# Nanobody edits against a protein tyrosine phosphatase

Target, protein tyrosine phosphatase: MSLDRIDIEGTFNFRDIGGSPPSAGDTTVGYGKVFRSDGIAQLTDRSRADIRALGIRTVVDLRDVGERSKLPDALDGLDVEHIELPIFDDHFFPAKQLSREEMKKAAEATGVDLSDRSLSKIYDLMINHFGSRLAKAVDVAAQSCEGGVVFHCSAGKDRTGVVAAFIQTLLGVGRHEILEEYAITSQHLSEGFLENIVRNFADAGISGNLAETATAAPPELMAKILDSIEGKHGENGVEADLLEHGMDPESPEKLRRQLLAPVNREESVQG

Starting nanobody: EVQLVESGGGVVQPGGSLRLSCVASRIIFRRRFLAWYRQTPGNQRDWLATIMPDGNQIYADSVKGRFTVSRDNAKNTVYLQMNSLRPEDTALYYCRDLNRKYWGQGTLVTVSS

Every structure and every outcome here is computed; no binding has been measured. Residues are numbered sequentially along each chain.

## CDR2 and CDR3 at Y31 and D7

The first candidate carries D54N/L98Y, one edit in CDR2 and one in CDR3. It comes out far behind the starting design in the prediction, so the start remains the running best. There, the side chain of binder D54 hydrogen-bonds to the backbone of target Y31, and L98 shares a backbone-to-backbone hydrogen bond with target D7. With both edits the model no longer places the complex confidently, so no contacts can explain the drop or divide the blame.

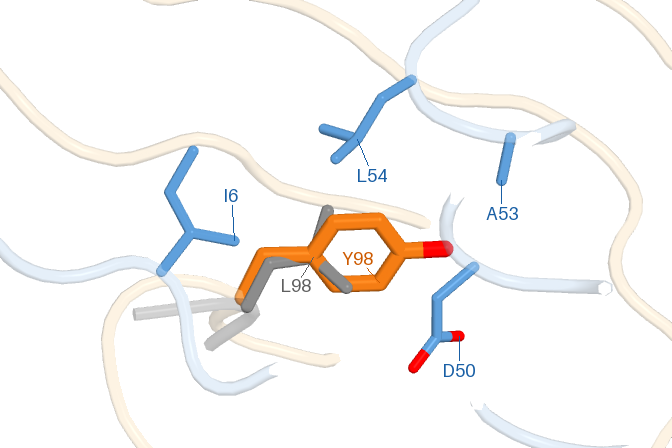
Close-up of L98Y with target residues I6, D50, A53 and L54; the old side chain is gray, the new one orange and the target blue. The close-ups each come from a single predicted structure, whose polar contacts are dashed; the discussion ignores those that don't recur across predictions.

The next candidate pairs R100W/K101H, both in CDR3. Computed binding is about level with the running best, which stays in place. R100 makes only marginal contact with target D7, and so does W100. K101 sits against D7 and bonds to it through its own backbone; H101 also sits there but bonds through its side chain. Keeping a polar contact with D7 may be why little changes.

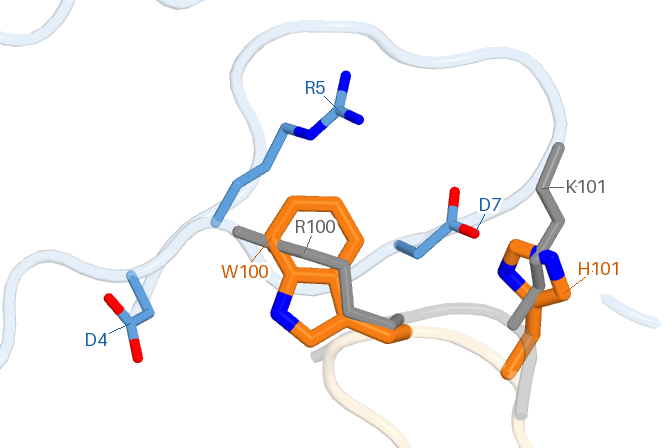
Close-up of R100W and K101H with target residues D4, R5 and D7.

## CDR1 and CDR2 around L54

F33Q is a single edit in CDR1. It underperforms the running best in silico and is not carried forward. F33 nestles against target I6, D16, Y31 and L54, whereas Q33 only grazes the same four. M52 gains a contact with L54, but the prediction still falls. A likely reason is that a polar side chain is a poorer match than an aromatic ring for this partly greasy surface.

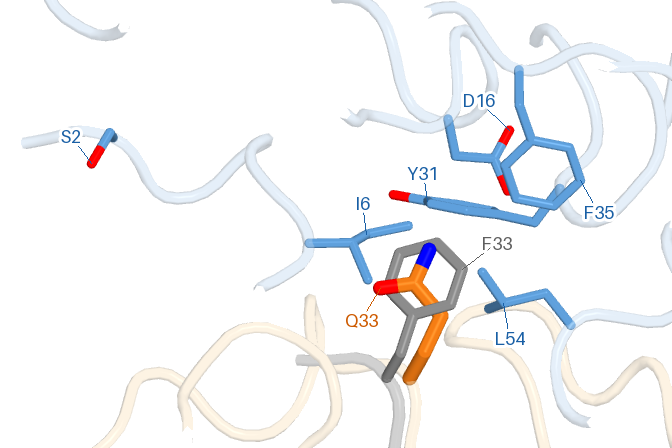
Close-up of F33Q with target residues S2, I6, D16, Y31, F35 and L54.

G55S/I58V changes two CDR2 positions. This candidate outperforms the running best in silico and replaces it, so both edits are carried forward. Position 55 has no steady target contact before or after. I58 rests on target L54, while V58 rests on target G55 instead. The smaller valine may suit this spot better, but the edits arrive together and their shares cannot be separated.

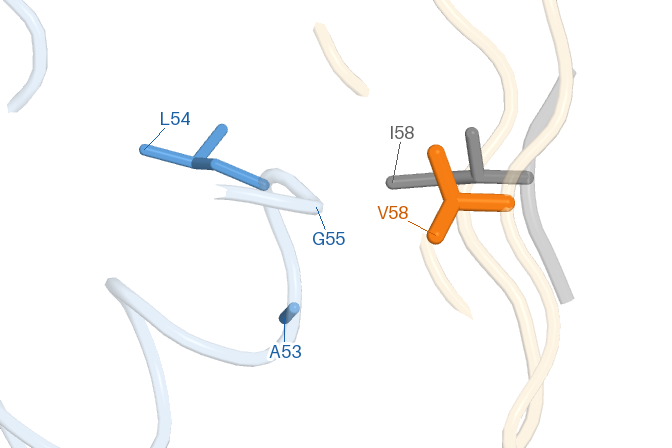
Close-up of I58V with target residues A53, L54 and G55.

F33I/P53Y joins a CDR1 edit to a CDR2 edit. The candidate comes out far behind in the prediction, and the running best is unchanged. F33 fills the area around target I6, D16, Y31 and L54, and P53 lies against Y31. The edited complex has no confidently modelled arrangement, so the contacts cannot show which substitution does the harm.

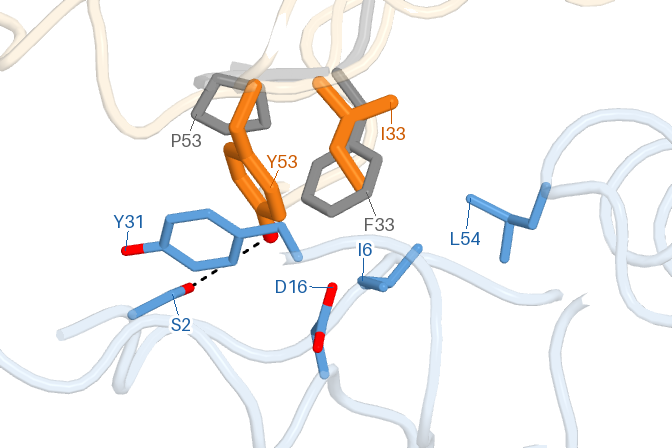
Close-up of F33I and P53Y with target residues S2, I6, D16, Y31 and L54.

T50G is a lone CDR2 edit. Computed binding goes down by a large margin, and the edit is dropped. The side chain of T50 hydrogen-bonds to the backbone of target A53; glycine, with no side chain to offer, leaves only a faint contact. CDR3 also rearranges: L98 gains a backbone bond with D7 while N99 loses its own. Losing the threonine's bond is the simplest explanation for the fall.

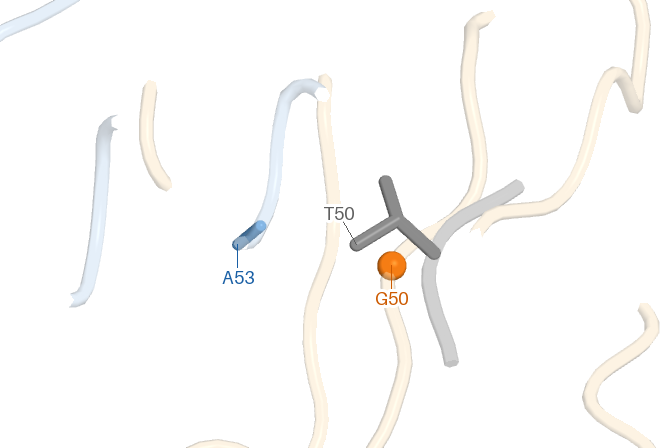
Close-up of T50G with target residue A53.

## The Y31 contact and the D7 loop

P53F/K101N edits CDR2 and CDR3 together. It underperforms the running best by a wide margin in silico, and neither edit is kept. F53 still lies against target Y31, as P53 does. K101 forms a salt bridge with target D7 and also touches E9; N101 gives up both and leans on R46, while N99 loses its bond to the backbone of R5. The loss of a positive charge facing acidic residues may contribute, but the pair leaves the cause open.

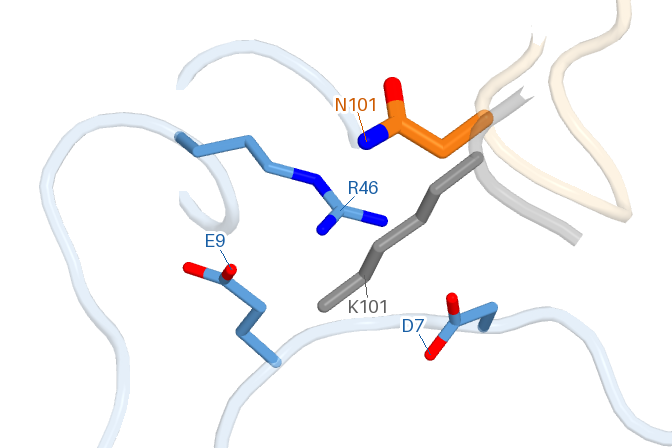
Close-up of K101N with target residues D7, E9 and R46.

D54S tests position 54 of CDR2 by itself. The candidate falls far behind in the prediction, and D54 stays. S54 still touches target Y31 but loses the side-chain hydrogen bond to its backbone. Binder R30 picks up new bonds to the backbones of E267 and Q270, which evidently do not compensate in the model. The shorter, uncharged serine is probably a poor substitute for aspartate here.

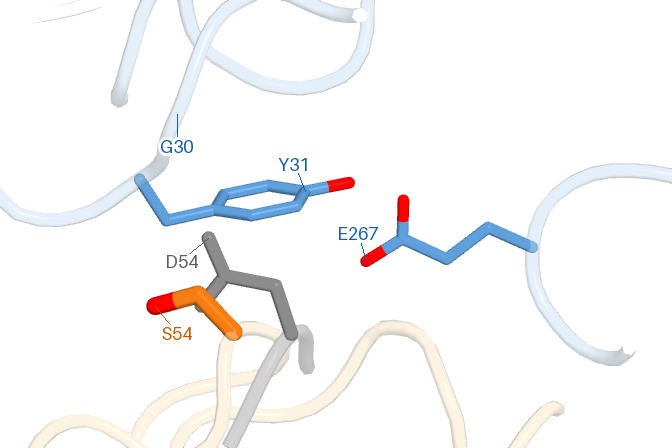
Close-up of D54S with target residues G30, Y31 and E267.

N99D is a single CDR3 edit. Computed binding drops sharply, and the running best holds. N99 hydrogen-bonds through its side chain to the backbone of target R5 and shares a backbone-to-backbone bond with D7. With aspartate the model finds no arrangement it trusts. One plausible reason is repulsion, since the edit brings a negative charge to a loop that already holds D4 and D7.

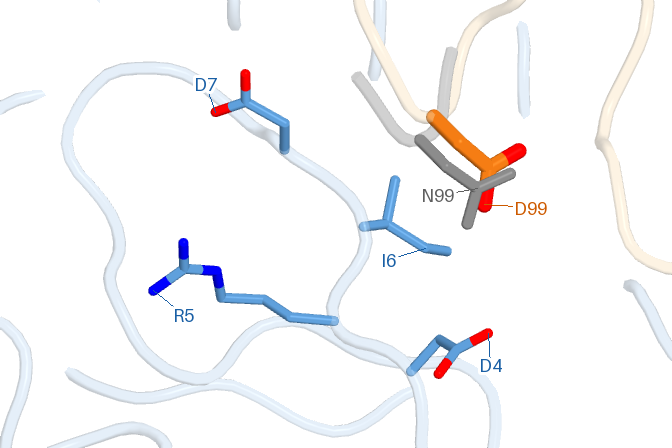
Close-up of N99D with target residues D4, R5, I6 and D7.

## Position 52 and the outer side of CDR1

M52N is a single CDR2 edit. It comes out ahead of the running best in the prediction and becomes the new one. M52 lies against target Y31 and G32, while the side chain of N52 hydrogen-bonds to the backbone of Y31. Around it, F33 leaves I6 for G32 and F35, and L98 gains L54, though N56 and N99 each lose a backbone-directed bond. A small polar side chain that can bond to Y31 seems to suit this site better than a greasy one.

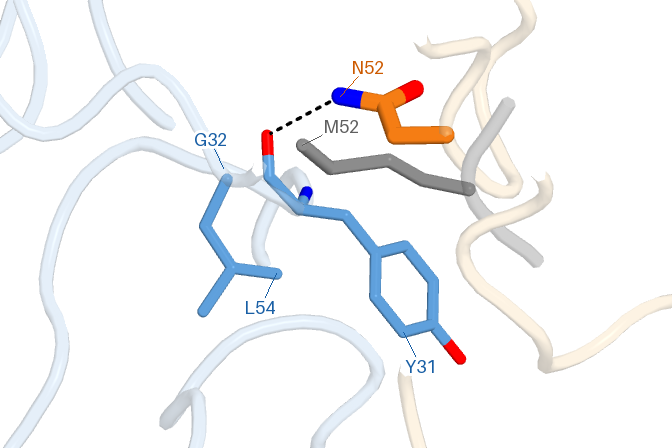
Close-up of M52N with target residues Y31, G32 and L54.

R30Y/D54E pairs a CDR1 edit with a CDR2 edit. The candidate underperforms the running best by a large margin in silico, and both edits are discarded. Y30 settles on target E267 and Q270, where R30 makes only slight contact with E267 and G271. E54 keeps the bond to the Y31 backbone and also touches G30. The listed contacts look no poorer, so they do not explain the result.

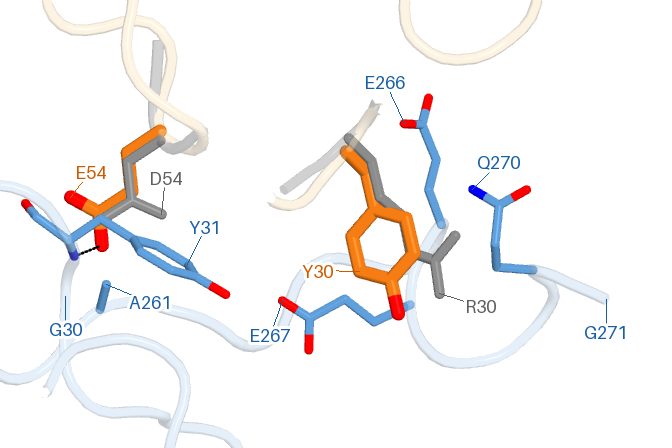
Close-up of R30Y and D54E with target residues G30, Y31, A261, E266, E267, Q270 and G271.

## The CDR3 tip and its neighbours

L98M/R100G changes two CDR3 residues. Its computed binding is indistinguishable from that of the running best, which is kept. L98 sits on target A53 and L54; M98 holds on to L54, adds D50 and gains a backbone-to-backbone bond with D7. R100 forms salt bridges with D4 and D7, which G100 cannot do. The whole binding pose shifts, so gains and losses may simply offset one another.

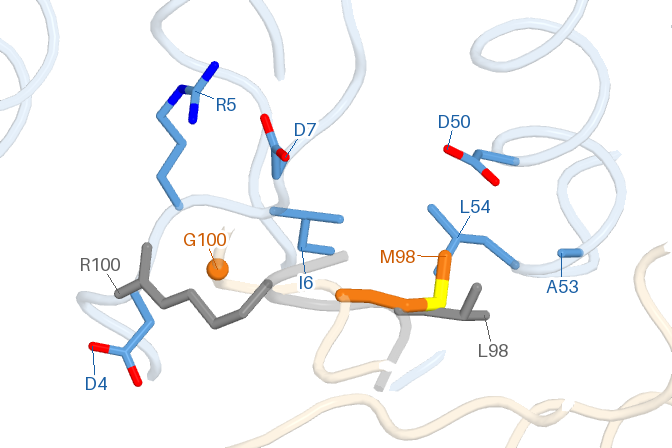
Close-up of L98M and R100G with target residues D4, R5, I6, D7, D50, A53 and L54.

R30K/N52Y returns to CDR1 and CDR2. It lands far behind the running best in the prediction, and N52 stays. K30 has no steady contact. Y52 covers target Y31, G32 and L54 and bonds to the backbone of L54, but the N52 bond to Y31 disappears and F33 loses G32 and F35. The bulky tyrosine may be crowding its neighbour, although R30K is also present.

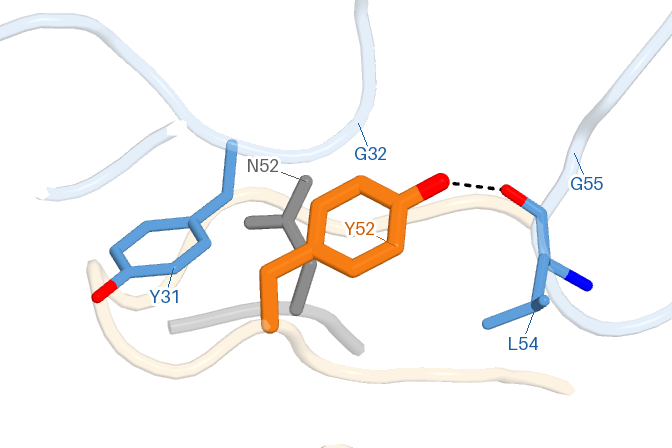
Close-up of N52Y with target residues Y31, G32, L54 and G55.

R31K/L98Y combines a CDR1 edit with a CDR3 edit. This candidate comes out behind in the prediction, and the running best is retained. Position 31 has only fleeting target contact either way. Y98 stays on target L54 and gains a backbone bond with D7, but leaves A53; the pose shifts, and W47 loses R52. Tyrosine's extra size may be awkward here, though the pairing prevents a firm verdict.

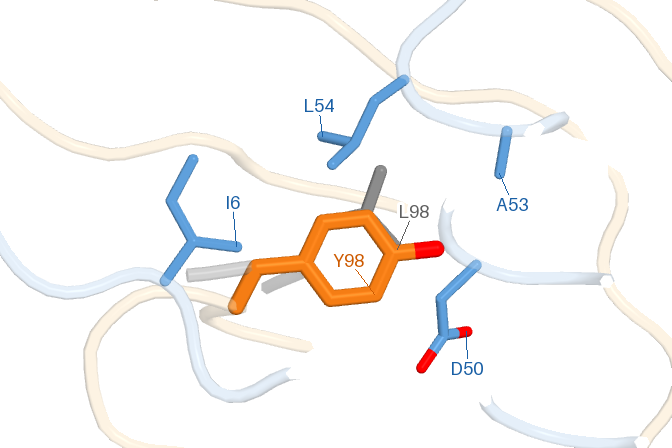
Close-up of L98Y with target residues I6, D50, A53 and L54.

## From the edge of CDR2 to F33

N56Q is a single edit in CDR2. Computed binding barely moves, and the running best stays put. N56 makes slight contact with target Y31, and Q56 does much the same while also reaching K33. Both side chains are uncharged and polar, which fits the flat result.

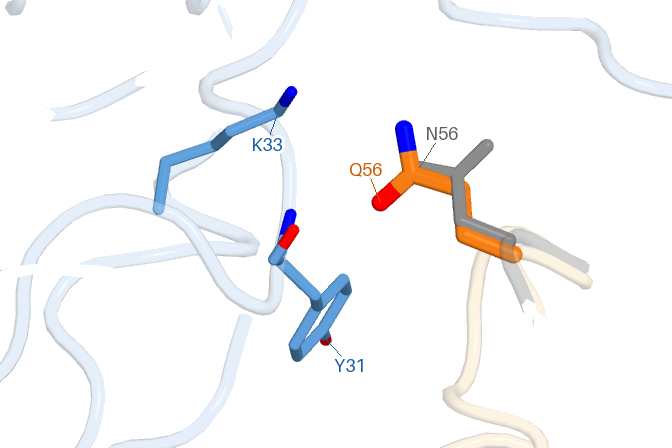
Close-up of N56Q with target residues Y31 and K33.

I28D/K101N places one edit in CDR1 and one in CDR3. The candidate outperforms the running best in silico and takes over, with both edits carried forward. Position 28 has no steady target contact before or after. K101 rests on target D7, while N101 only skims R46; L98 gains D50, and Y37 loses its hydrogen bond to D50. These contacts do not account clearly for the gain, nor do they assign it to either edit.

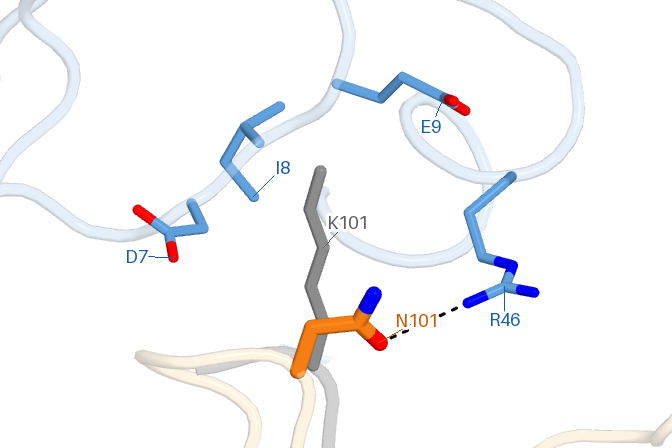
Close-up of K101N with target residues D7, I8, E9 and R46.

F33Y/R100K edits CDR1 and CDR3. It is about even with the running best in silico, so neither edit is adopted. Y33 keeps the aromatic contact with target F35 and L54 and adds hydrogen bonds to D16 and the backbone of G32. K100 still touches D4 but loses the salt bridges R100 makes with D4 and D7. The gains and losses may roughly cancel.

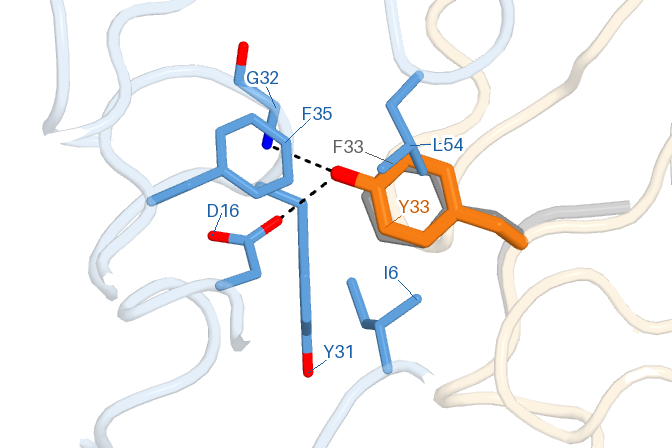
Close-up of F33Y with target residues I6, D16, Y31, G32, F35 and L54.

The overall best design therefore carries I28D, M52N, G55S, I58V and K101N, and its computed binding is far better than the start's: EVQLVESGGGVVQPGGSLRLSCVASRIDFRRRFLAWYRQTPGNQRDWLATINPDSNQVYADSVKGRFTVSRDNAKNTVYLQMNSLRPEDTALYYCRDLNRNYWGQGTLVTVSS

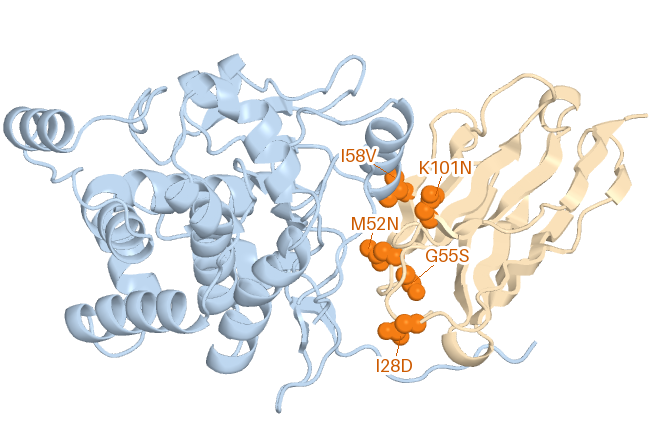
The whole final complex, with the target pale blue, the binder pale orange and the side chains that differ from the start as orange spheres.

## What this target wants from a binder

The predictions favor a CDR2 that bonds to the target's backbone. T50 reaches A53, and removing its side chain is costly. D54 reaches Y31; serine alone is far worse, and asparagine and glutamate also fail, though each in a pair. At position 52, small, polar asparagine is preferred to methionine, while tyrosine does badly alongside R30K. Valine at 58 is favored together with G55S. P53 is best left alone: both aromatic replacements fall far behind, but always with a second edit.

In CDR1, position 33 calls for an aromatic side chain against Y31, G32, F35 and L54. Glutamine is worse, and tyrosine holds level in a pair.

In CDR3, N99 should stay uncharged beside D4 and D7. Leucine suits position 98, where methionine is tolerated and tyrosine trails, all in paired tests. Position 100 accepts several side chains in pairs, so its salt bridges look helpful rather than essential. Asparagine at 101 appears in both a poor pair and a favorable one, so its own effect remains unsettled. R96, which pairs with D50, and W47, which covers R52 and A53, are never varied; keeping them is a cautious choice, not a tested lesson.